Researcher: This site on the protein with UniProt accession Q8LAR0 mixes greasy side chains, exposed backbone and charged groups, and a binder has to cover them without stranding polar atoms away from water.

The target sequence is FNDGLLPNGDFELGPRHSDMKGTQVINITAIPNWELSGFVEYIPSGHKQGDMILVVPKGAFAVRLGNEASIKQKISVKKGSYYSITFSAARTCAQDERLNVSVAPHHAVMPIQTVYSSSGWDLYSWAFKAQSDYADIVIHNPGVEEDPACGPLIDGVAMRALFPPRPTNKNILKNGGFEEGPWVLPNISSGVLIPPNSIDDHSPLPGWMVESLKAVKYIDSDHFSVPQGRRAVELVAGKESAVAQVVRTIPGKTYVLSFSVGDASNACAGSMIVEAFAGKDTIKVPYESKGKGGFKRSSLRFVAVSSRTRVMFYSTFYAMRNDDFSSLCGPVIDDVKLLSARRP

The starting minibinder, 92 residues long, is SKVTIRIEITVPDPETAEKIAEELKEFIEWLAEILGLEVEIEVEVRGDTVIVTIKIKGDPEEVEYLVKLLEMWLEELAKKLGGRVEVEVERE

Modeller: Every structure and outcome here is a prediction, with no experiment behind it. The binder meets the site with two helices. Each trial alters the parent, meaning the best design so far.

Researcher: In the binder's first helix, I34 rests against target G22, T23 and P44. What does I34Y do?

Modeller: Computed binding goes down, so the parent stays. Tyrosine reaches target H47 and hydrogen-bonds to Q49 but leaves G22, while binder L31 loses target P44. The ring may be too bulky here.

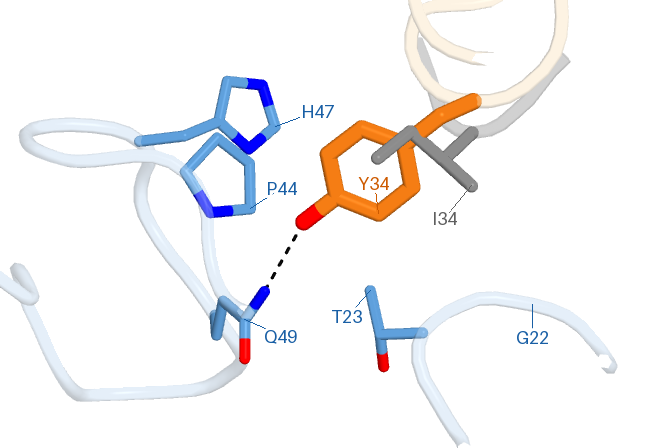
I34Y beside target G22, T23, P44, H47 and Q49, with the old side chain gray, the new one orange and the target's residues blue. The close-ups each come from a single predicted structure, whose polar contacts are dashed; the discussion ignores those that don't recur across predictions.

Researcher: I34L/L77F changes that isoleucine again, along with second-helix L77, which grazes target L13.

Modeller: Predicted binding is stronger, and both swaps carry forward. L34 keeps isoleucine's contacts and adds target H47, while F77 settles against target L13. Better nonpolar packing at either position could be responsible.

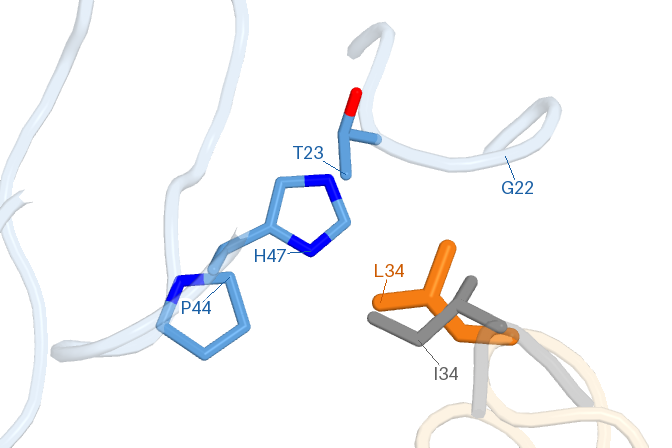
I34L with target G22, T23, P44 and H47.

Researcher: What about M72F/F77L? In the second helix, M72 lies over target G59 and A60, and F77 meets target L13.

Modeller: Computed binding drops sharply, and the pair is discarded. No reliable bound arrangement emerges, so there are no contacts to interpret. Perhaps a rigid ring cannot follow the target loop as methionine does.

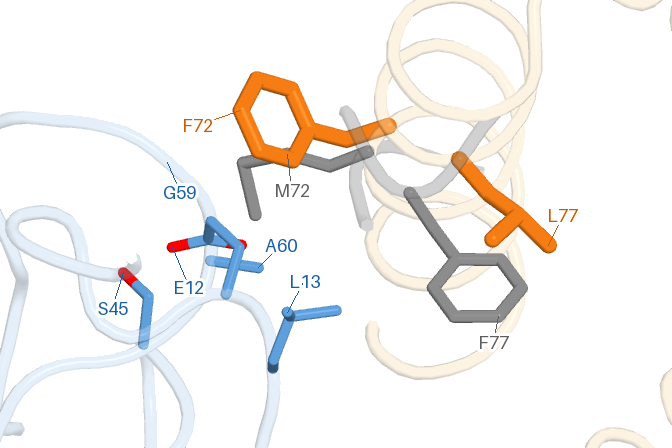
M72F/F77L with target E12, L13, S45, G59 and A60.

Researcher: L69M/F77L repeats the swap at 77 and replaces second-helix L69, which touches target P44 and A60.

Modeller: Predicted binding is far weaker, so the parent holds. Methionine adds target S45 and F61, but L77 only skims target L13, and binder F27, L31 and Y65 lose contacts. The longer chain may disturb its neighbours.

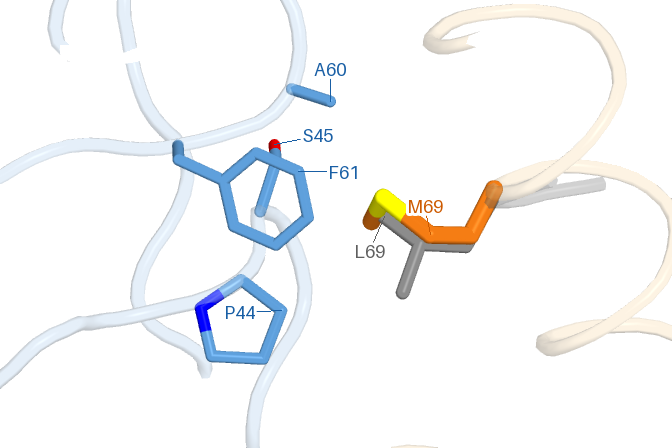
L69M with target P44, S45, A60 and F61.

Researcher: And Y65W/F77L? Second-helix Y65 touches target G46 and hydrogen-bonds to the backbone of S45 and H47.

Modeller: This pair lowers computed binding and is dropped. Tryptophan covers target P44, S45 and G46 and keeps the S45 bond, but lacks the one to H47. That loss may matter, though L77 also loosens contact with target L13.

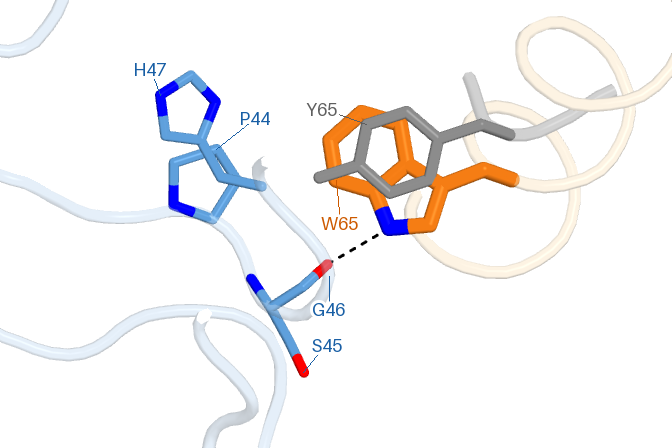
Y65W with target P44, S45, G46 and H47.

Researcher: K19Y/F77L pairs the same reversal with a swap at first-helix K19, which has no lasting target contact.

Modeller: Computed binding edges up, making this the parent. Y19 finds no steady partner and L77 just brushes target L13, though binder E76 now meets target G59. F77L looks tolerable, which points to its companion swaps as the likelier causes of the preceding losses.

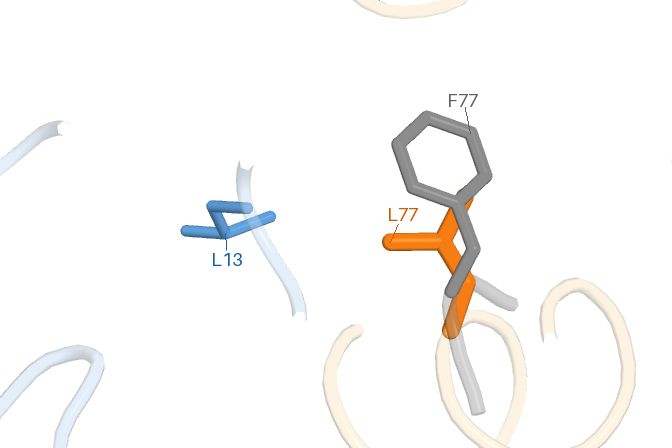
F77L beside target L13.

Researcher: Y19K/I20L alters two first-helix residues, neither in steady contact with the target. What happens?

Modeller: Predicted binding is essentially unchanged, and the parent stays. Neither new residue engages. A salt bridge forms between binder E61 and target K48 while one between binder E23 and target R16 disappears, possibly an even trade.

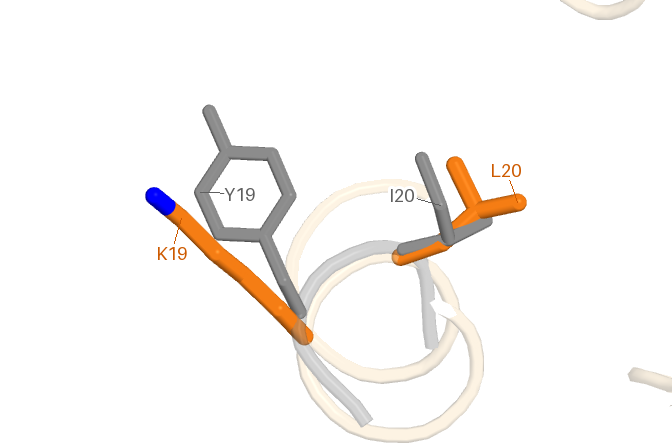
Y19K/I20L, with no target residue near enough to draw.

Researcher: Y19K/E29D restores the lysine and shortens first-helix E29, which lightly touches target H17.

Modeller: Predicted binding is slightly stronger, and both are kept. K19 remains unengaged, D29 still only grazes target H17, and binder E23 loses its bridge to target R16. The contacts don't explain the gain.

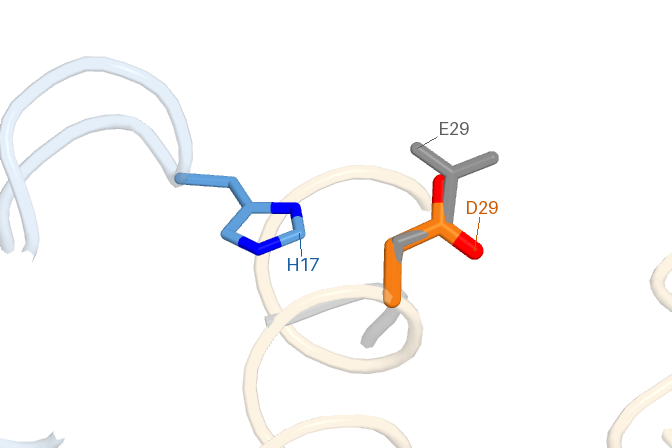
E29D beside target H17.

Researcher: How does D29E/E33Q fare? D29 brushes target H17, while E33, a helical turn along, leans on that histidine and hydrogen-bonds to it.

Modeller: Computed binding falls steeply, so neither stays. Q33 keeps the hydrogen bond but loses the packing, and E29 has no stable contact. The histidine may prefer a charged carboxylate to an amide, although the swaps aren't separated.

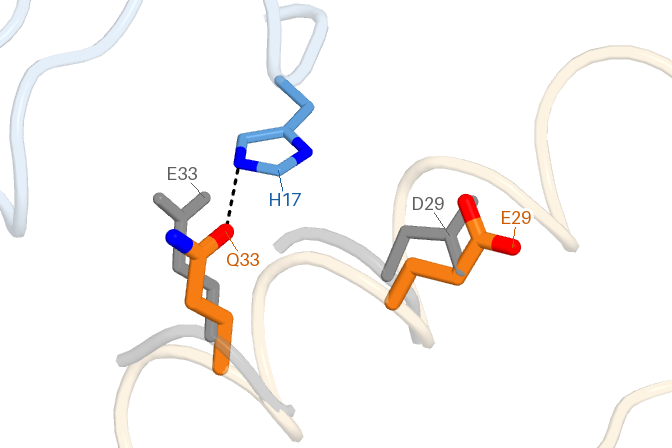
D29E/E33Q beside target H17.

Researcher: K79S/K80I removes two second-helix lysines. K79 sits near the like charge of target K58, while K80 forms a salt bridge with target D10 and touches E12.

Modeller: Predicted binding is weaker, and the lysines remain. S79 has no steady partner, and I80 keeps target E12 but cannot pair with D10. Losing that bridge probably outweighs any relief from repulsion.

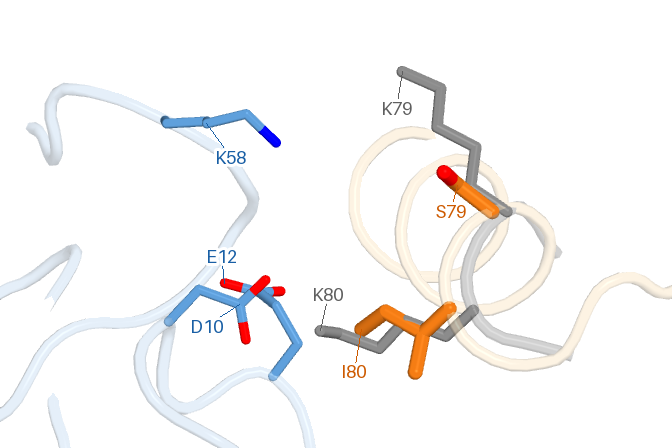
K79S/K80I with target D10, E12 and K58.

Researcher: In D29E/L31F, both on the first helix, the old aspartate skims target H17 and the old leucine contacts target P44.

Modeller: Computed binding goes up, giving a new parent. E29 still skims target H17, and F31 sits against P44. Binder Y65 gains a hydrogen bond to that proline's backbone, and L69 reaches target S45. Aromatic rings often suit proline, so F31 plausibly contributes, though it isn't tested alone.

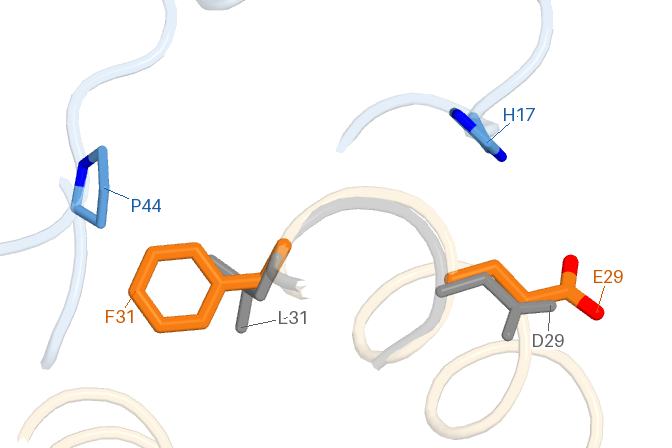
D29E/L31F with target H17 and P44.

Researcher: What of E26Q/F27W, on the same helix? E26 lies against target R16 and hydrogen-bonds to the H17 backbone, and F27 touches target F61.

Modeller: Predicted binding is much weaker, and the parent stands. The binder has no dependable placement, so the cause is uncertain. Lost charge near the arginine and crowding by the larger ring are both candidates.

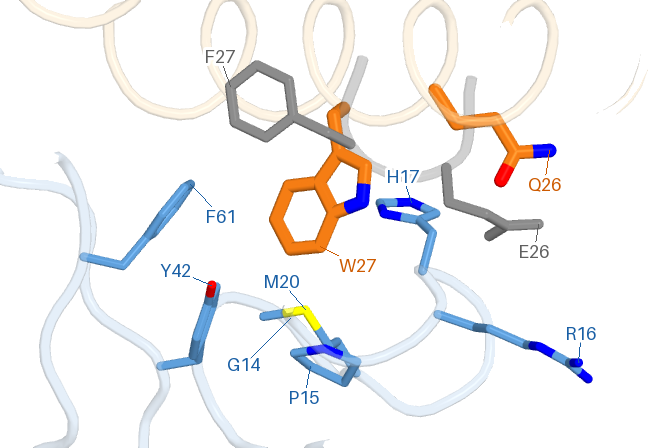
E26Q/F27W with target residues including R16, H17, Y42 and F61.

Researcher: F31L/E33D shrinks both the ring on target P44 and the acid bonded to target H17.

Modeller: Computed binding declines, and both are rejected. L31 only grazes target P44 and F61, and D33 loses the hydrogen bond to target H17. Aspartate may be too short, with looser packing at 31 adding to the cost.

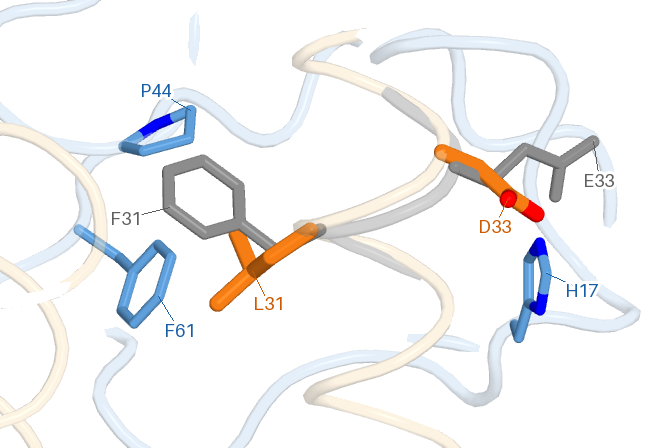
F31L/E33D with target H17, P44 and F61.

Researcher: And E23Q/L77M/R84K? First-helix E23 brushes target L13 and G14, L77 brushes target L13, and R84, on the binder's fourth strand, has no regular contact.

Modeller: Computed binding holds about level, so the parent is retained. M77 meets target E12, Q23 keeps the same light contacts, and K84 stays unengaged. These positions seem to tolerate conservative swaps.

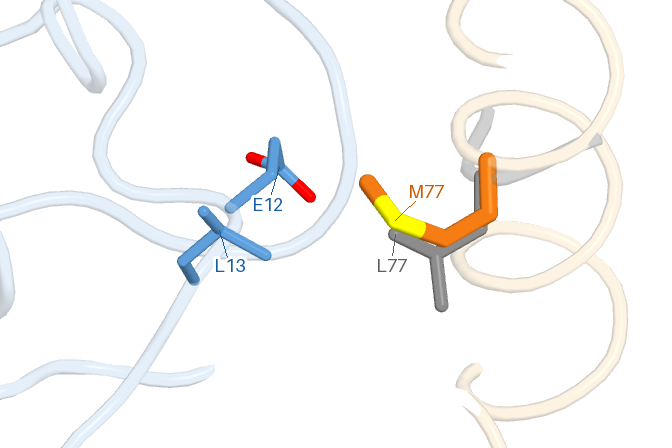
L77M with target E12 and L13.

Researcher: I20Y/F31L puts a ring at I20, which lacks steady target contact, and removes the ring resting on target P44.

Modeller: Predicted binding is far weaker, and the pair is set aside. Y20 gains no partner, while L31 touches target P44 and F61. Binder E26 loses its hold on target R16 and H17, and E33 no longer lies against that histidine, suggesting that the first helix shifts.

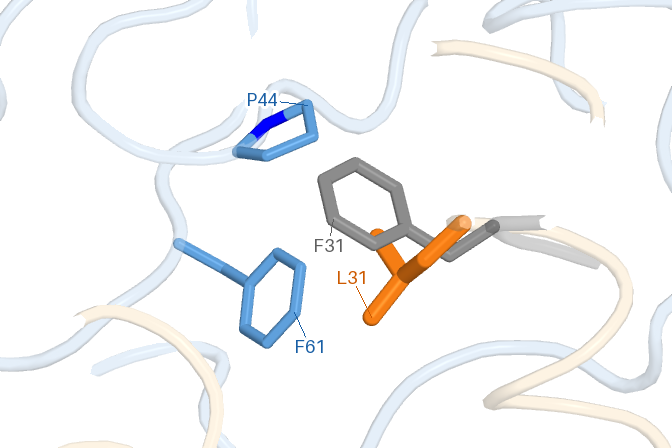
F31L, from I20Y/F31L, with target P44 and F61.

Researcher: I20F/F31L replaces the same two residues, with phenylalanine at 20.

Modeller: Computed binding goes down, though less severely, and the parent stays. F20 has no steady contact, L31 touches only target F61, and binder E26 and E33 suffer the same losses. Tyrosine's hydroxyl apparently costs extra, for reasons the contacts leave unclear.

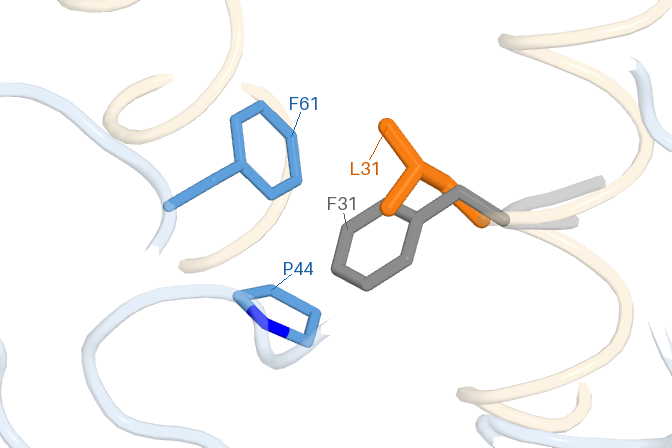
F31L, from I20F/F31L, with target P44 and F61.

Researcher: E23Q/G83A changes the glutamate that skims target L13 and G14, plus a binder loop glycine with no lasting target contact.

Modeller: Predicted binding is a little stronger, and both carry forward. Q23 skims the same residues and A83 stays unengaged, so the contacts offer no explanation. Alanine might stiffen the loop.

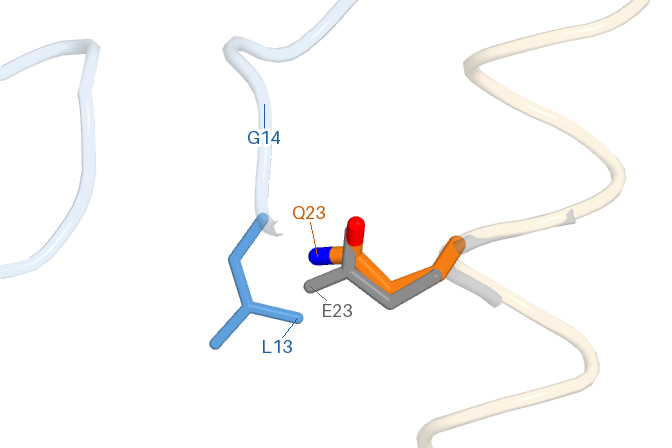
E23Q with target L13 and G14.

Researcher: Which design is best overall?

Modeller: That one, carrying E23Q/L31F/I34L/G83A relative to the start. Its predicted binding is far stronger than the starting design's, and its interface is modelled with confidence.

Its sequence is SKVTIRIEITVPDPETAEKIAEQLKEFIEWFAELLGLEVEIEVEVRGDTVIVTIKIKGDPEEVEYLVKLLEMWLEELAKKLGARVEVEVERE

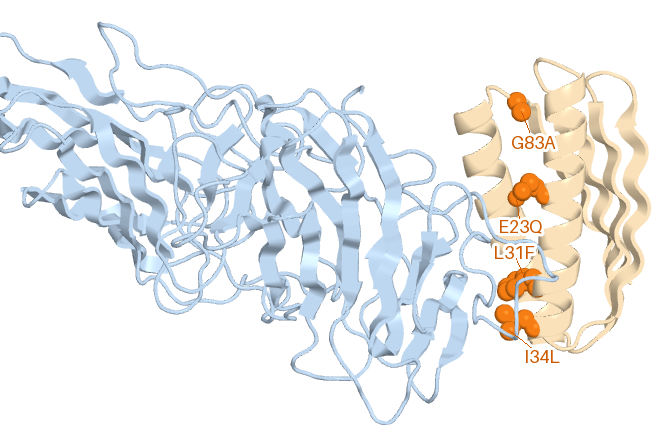
The final complex, with the target pale blue, the binder pale orange and side chains that differ from the start as orange spheres.

Researcher: So what does this target want from a binder?

Modeller: The predictions favor a closely fitted nonpolar centre. On the first helix, that means F27 on target F61, F31 on target P44, and L34 over target G22 and T23. On the second, it means L69 and flexible M72 around target A60, with Y65 bonding to the backbone of target S45 and H47. Binder W30 and W73 also combine packing with hydrogen bonds to target backbone, though no trial varies them.

Around that centre, the predictions favor glutamates at binder 26 and 33, facing target R16 and H17, and lysine at 80 for target D10. They argue against tyrosine at 34. On the less direct evidence of paired swaps, they also argue against rings at 20 or 72, tryptophan at 27 or 65, methionine at 69, neutralizing those outer charges, or shortening E33.